Student: Which surface of the target does this minibinder cover?

Tutor: The target is a 4Fe-4S ferredoxin-type domain-containing protein. The binder covers a strand, the loops at either end of it, and part of a nearby helix. Every structure and binding outcome here is a computational prediction, and none comes from an assay.

Student: The target sequence is: MSETNKKTKVFFPVIAKEECKGCERCVTACPKSVLRMESGLNAMGHPHAVYIGEACTGCGACFYSCPEPGAITIIEESDDDEKKERK

The starting binder is: GPLILKANDNLEALIMYDKDEDVLELMASMRKGSKMHTVATNMPPTEAGAQKIRNIITISALEMGLSKKDIDRFIKGKVQPRLLKLLDEINN

Does changing binder asparagine 42 to phenylalanine and methionine 43 to glutamine weaken or strengthen the association?

Tutor: Both sit on the binder's fourth strand, with unknown contacts because the starting design has no reliable placement on the target. The pair is predicted to weaken it. This variant cannot be placed reliably either, so contacts offer no explanation.

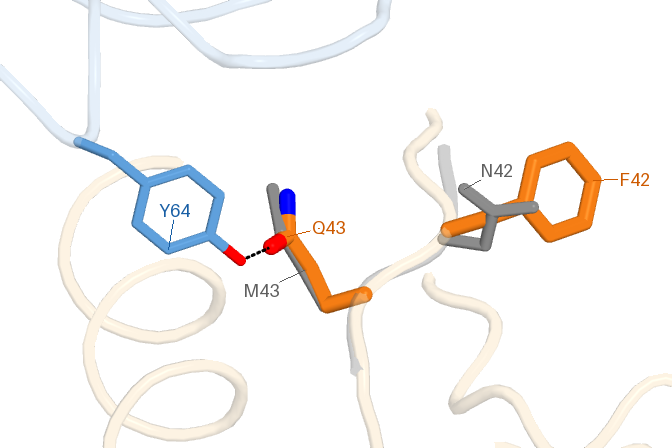
Asparagine 42 to phenylalanine and methionine 43 to glutamine near target Tyr64, with the old binder overlaid on the new pose, old side chains gray, new ones orange and target residues blue. In every panel, a dashed line is a polar contact in that particular model; a bond that most other predictions lack is treated as absent in the text.

Student: What is the expected outcome of valine 39 to isoleucine, again with methionine 43 to glutamine?

Tutor: Val39 lies on the same strand, its partners equally uncertain. Binding is probably unchanged, and the predicted placement stays unsettled. The start remains the running best.

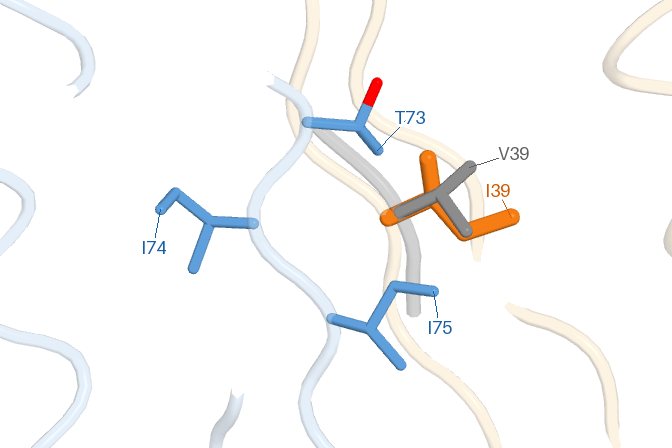
Valine 39 to isoleucine beside target Thr73, Ile74 and Ile75.

Student: What would you expect from glutamate 21 to lysine?

Tutor: Glu21 is in a binder loop, with no partner that can be assigned. Expect much stronger binding, making this the running best. The binder now has a well-defined pose, in which Lys21 hydrogen-bonds to the backbone of target Tyr64. Lysine can donate a hydrogen bond to a carbonyl oxygen and glutamate cannot, which may explain the gain.

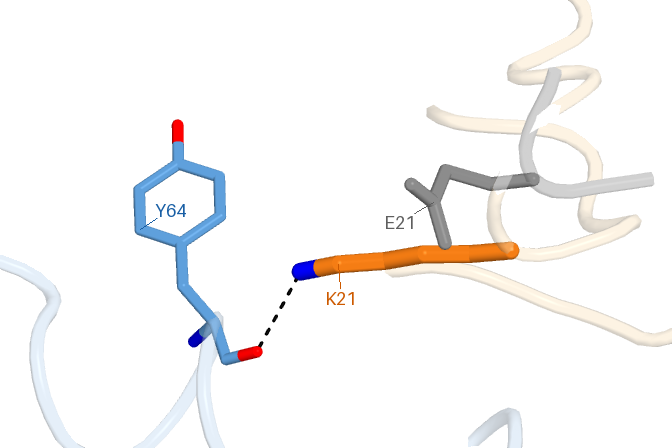
Glutamate 21 to lysine beside target Tyr64.

Student: Does lysine 21 to leucine weaken or strengthen the association?

Tutor: It replaces the side chain bonded to the target's Tyr64 backbone, and is predicted to weaken binding. Leu21 finds no lasting contact. That suggests lysine contributes something of its own, beyond removing a negative charge, and it stays.

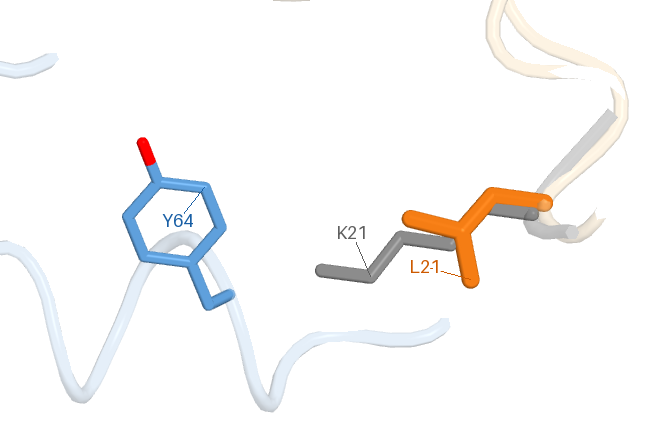
Lysine 21 to leucine beside target Tyr64.

Student: What is the expected outcome of valine 39 to leucine?

Tutor: In the running best, Val39 rests against target Ile75. Predicted binding is about the same. Leu39 only grazes target Thr73, Ile74 and Ile75, and binder Met43 loses its contact with target Gly70, so this packing seems to have some slack. Valine is kept.

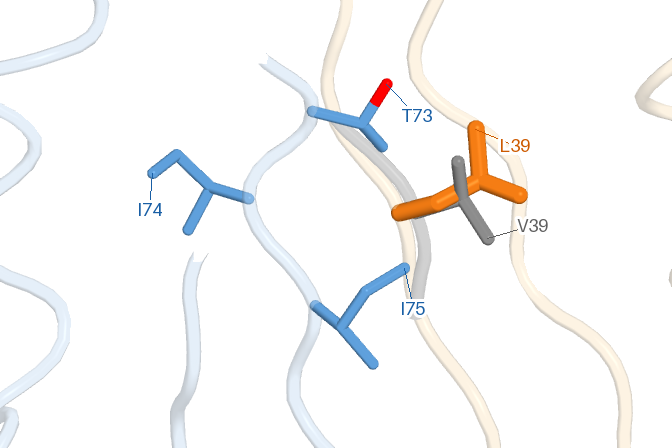
Valine 39 to leucine with target Thr73, Ile74 and Ile75.

Student: What would you expect from methionine 36 to arginine with asparagine 42 to alanine?

Tutor: Met36 pairs backbone to backbone with target Ser78. Asn42 leans on target Phe63 and bonds to the backbone of target Gly70 through both its own backbone and its side chain. Expect weaker binding, so neither is adopted. The backbone pairings and Phe63 contact survive, and binder Ser34 gains a hydrogen bond to target Asp81, but alanine cannot make the side-chain bond to Gly70. That loss is a plausible cause, though the substitutions are not separated.

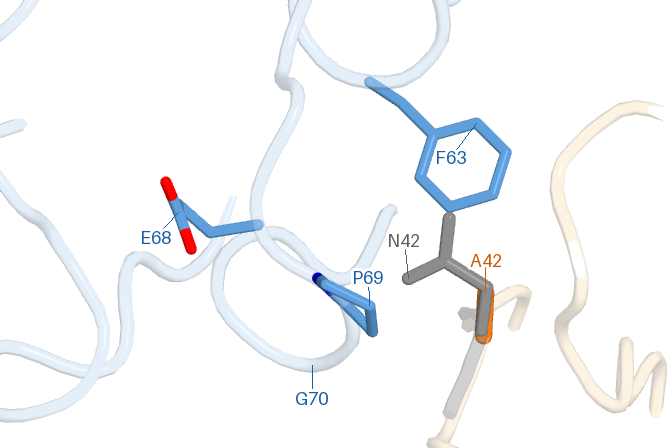
Asparagine 42 to alanine among target Phe63, Glu68, Pro69 and Gly70.

Student: Does methionine 36 to arginine weaken or strengthen the association when paired with alanine 40 to threonine?

Tutor: Ala40, also on the fourth strand, pairs with the backbone of target Ile74, as Met36 does with Ser78. The variant is predicted to strengthen it, and both substitutions enter the running best. The pairings persist, and Thr40 now reaches Phe63 on the target's helix. Covering that ring may help, although Arg36 could also contribute by bringing positive charge to an acidic stretch.

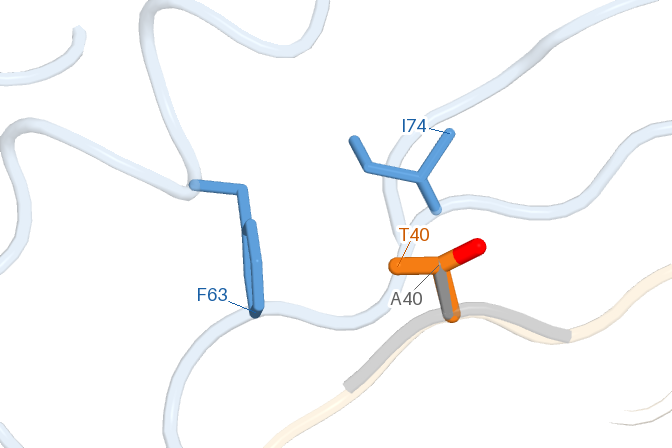
Alanine 40 to threonine with target Phe63 and Ile74.

Student: What is the expected outcome of histidine 37 to arginine with threonine 40 to leucine?

Tutor: His37 lies against target Ile75 and Glu77, hydrogen-bonding to the latter, while Thr40 touches Phe63 and pairs with Ile74. Improved binding is predicted, and this becomes the running best. Arg37 forms a salt bridge with Glu77. Leu40 keeps the backbone bond and nestles among target Phe63, Tyr64 and Ile74. Charge pairing, fuller hydrophobic burial or both seem to outweigh losing the histidine's Ile75 contact and a bond from binder Thr41 to the target's Ile72 backbone.

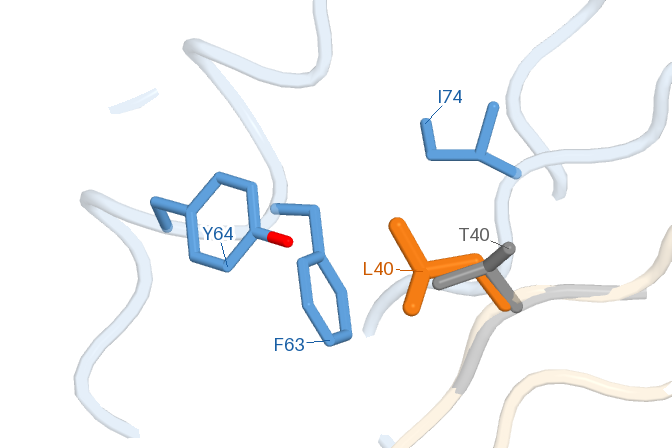
Threonine 40 to leucine with target Phe63, Tyr64 and Ile74.

Student: What would you expect from glutamate 25 to methionine with threonine 38 to valine?

Tutor: Glu25, on the binder's third strand, touches target Phe63, and Thr38 pairs with the backbone of target Glu76. Expect roughly unchanged binding, so the running best stands. Met25 still touches Phe63, and Val38 keeps the pairing while adding some packing against Glu76. Each replacement resembles the old residue in shape, which may be enough here.

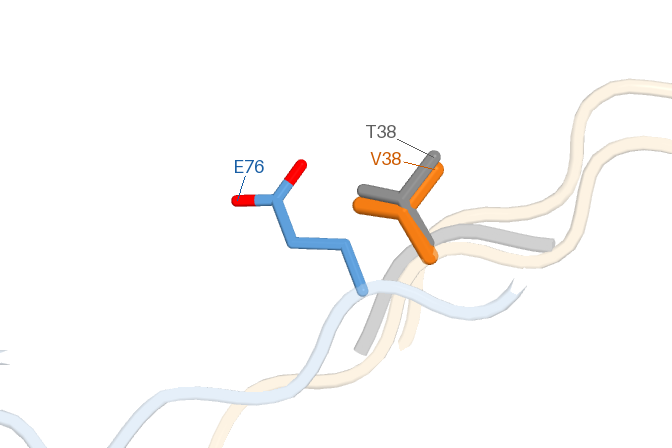
Threonine 38 to valine beside target Glu76.

Student: Does glutamate 25 to aspartate with asparagine 42 to glutamate weaken or strengthen the association?

Tutor: Both old residues touch target Phe63, and Asn42 has its bonds to Gly70. The prediction is a large weakening. The shorter Asp25 has no stable contact, Glu42 lacks the side-chain bond to Gly70, and binder Lys21 loses its bond to target Tyr64. A carboxylate near backbone carbonyls is probably unfavorable, but the blame cannot be assigned to either substitution alone.

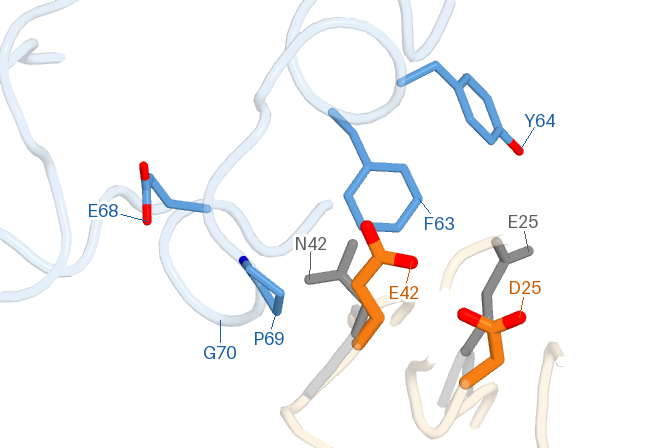
Asparagine 42 to glutamate and glutamate 25 to aspartate with target Phe63, Tyr64, Glu68, Pro69 and Gly70.

Student: What is the expected outcome of serine 34 to asparagine with asparagine 42 to glycine?

Tutor: Ser34, in a binder loop, hydrogen-bonds to target Asp79, pairs with the Asp80 backbone, and touches Asp80 and Asp81. Asn42 holds Phe63 and Gly70. Diminished binding is predicted. The new residues retain only their backbone pairings, and the bond from binder Lys21 shifts from the target's Tyr64 backbone to that of Phe63. Lost side-chain contacts at either position could be responsible, as could glycine's flexibility.

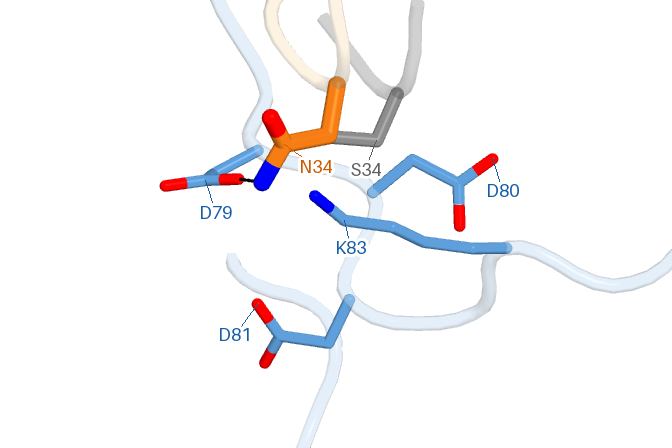
Serine 34 to asparagine with target Asp79, Asp80, Asp81 and Lys83.

Student: What would you expect from valine 23 to phenylalanine?

Tutor: Val23, on the third strand, sits against target Pro69. Expect about the same binding. Phe23 reaches target Pro67 as well as Pro69, but the wider contact apparently brings no net benefit, and valine stays.

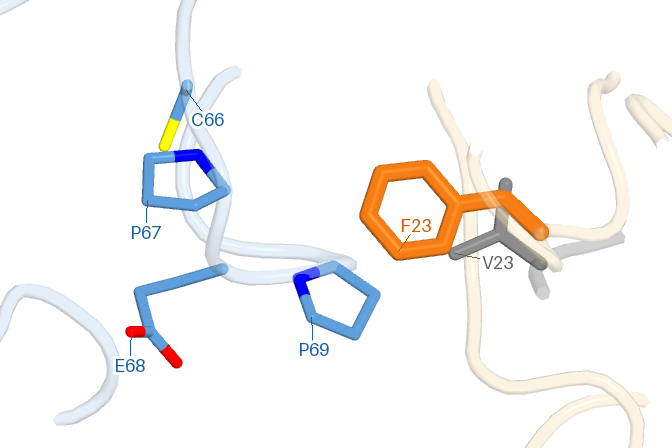
Valine 23 to phenylalanine with target Cys66, Pro67, Glu68 and Pro69.

Student: Does threonine 41 to glutamine with asparagine 42 to methionine weaken or strengthen the association?

Tutor: Thr41 touches and hydrogen-bonds to target Thr73, next to Asn42 and its contacts with Phe63 and Gly70. The pair weakens predicted binding greatly. Gln41 keeps the Thr73 bond and reaches Gly70, while Met42 touches Phe63 and Pro69. However, the side-chain bond to Gly70 disappears, and binder Val39 comes away from target Ile75. Added bulk may be a poor exchange for that polar fit, though either substitution could be at fault.

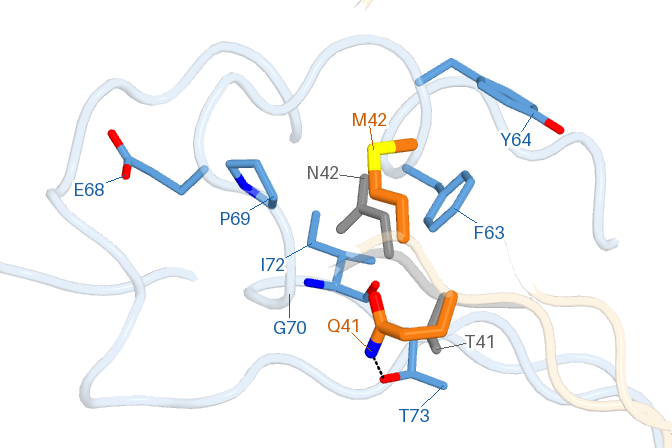
Asparagine 42 to methionine and threonine 41 to glutamine amid target residues including Phe63, Pro69, Gly70 and Thr73.

Student: What is the expected outcome of valine 23 to alanine?

Tutor: This trims the side chain resting on target Pro69. Binding is predicted to be essentially unchanged, and the running best stands. Ala23 still touches Pro69, binder Asn42 now does too, and Lys21 gains a bond to the target's Phe63 backbone. Taken with the phenylalanine variant, this suggests position 23 tolerates a range of sizes.

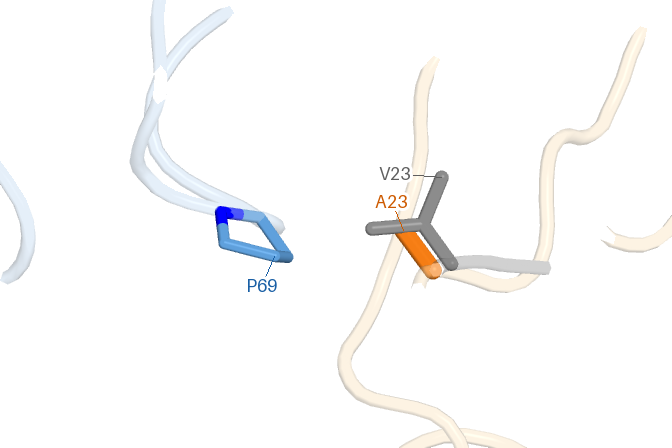
Valine 23 to alanine beside target Pro69.

Student: What would you expect from serine 34 to arginine?

Tutor: Ser34 contacts the target's acidic run of Asp79, Asp80 and Asp81. Expect roughly unchanged binding, so serine is retained. Arg34 forms a salt bridge with Asp79 and keeps the Asp80 contacts, but no longer touches Asp81. It may be an even trade, since charged groups must shed favorable contacts with water to pair.

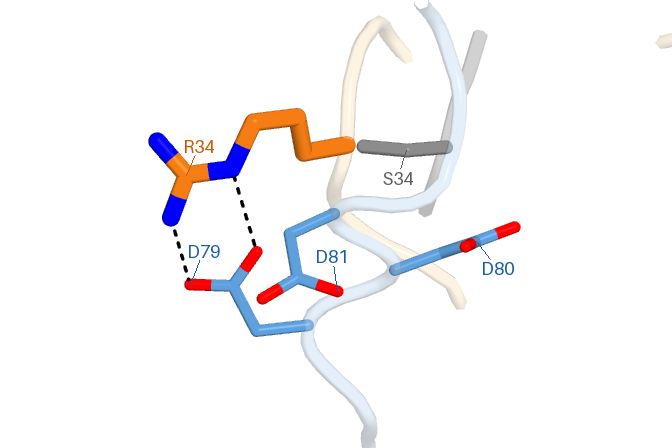
Serine 34 to arginine with target Asp79, Asp80 and Asp81.

Student: Does leucine 40 to methionine with lysine 52 to tyrosine weaken or strengthen the association?

Tutor: Leu40 sits among target Phe63, Tyr64 and Ile74, while Lys52, on the binder's first helix, just brushes target Glu19. The variant is predicted to weaken it. Met40 keeps Phe63 and Ile74 but misses Tyr64, Tyr52 has no persistent partner, and binder Val39 loses target Ile75. Branched leucine may fit the aromatic patch better, though an effect of Tyr52 cannot be excluded.

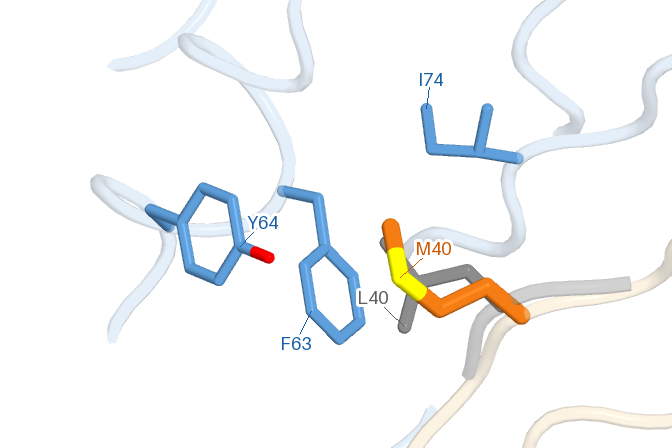
Leucine 40 to methionine with target Phe63, Tyr64 and Ile74.

Student: Which design ranks best overall?

Tutor: The one carrying Lys21, Arg36, Arg37 and Leu40. It is predicted to bind far better than the start, with a confidently modelled interface.

Its sequence is: GPLILKANDNLEALIMYDKDKDVLELMASMRKGSKRRTVLTNMPPTEAGAQKIRNIITISALEMGLSKKDIDRFIKGKVQPRLLKLLDEINN

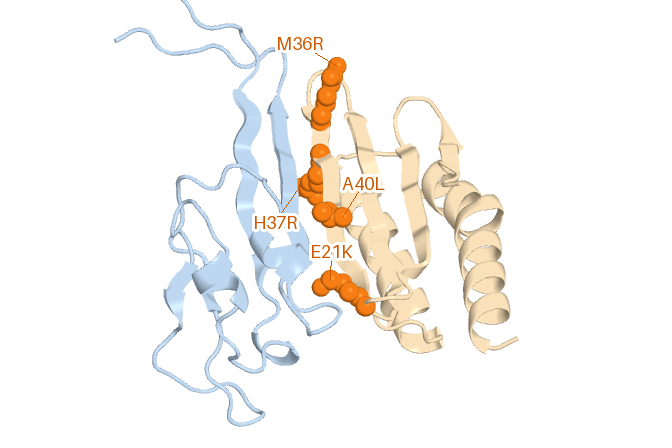
The whole final complex, with the target pale blue, the binder pale orange and side chains that differ from the start as orange spheres.

Student: So what does this target want from a binder?

Tutor: The predictions favor a strand whose backbone pairs with the target along Gly70, Ile74, Glu76 and Ser78. Beside it, they favor lysine at binder position 21, donating a hydrogen bond to the target's Tyr64 backbone. That is the only gain traced to a single substitution.

From paired substitutions, they favor leucine at 40 against target Phe63, Tyr64 and Ile74, and arginines at 36 and 37, which form salt bridges with target Asp80 and Glu77 in the best design, although Arg36 also lies near the like charge of target Lys7. They favor keeping Asn42 for its side-chain bond to target Gly70: every variant replacing it fares worse, though each carries another substitution too.

Binder positions 23, 38 and 39 appear tolerant, and extra contact alone is no assurance of a gain. The predictions argue against glutamate or leucine at 21 and, less certainly, against giving up the amide at 42, shortening the side chain at 25, or losing the reach from position 40 to target Tyr64.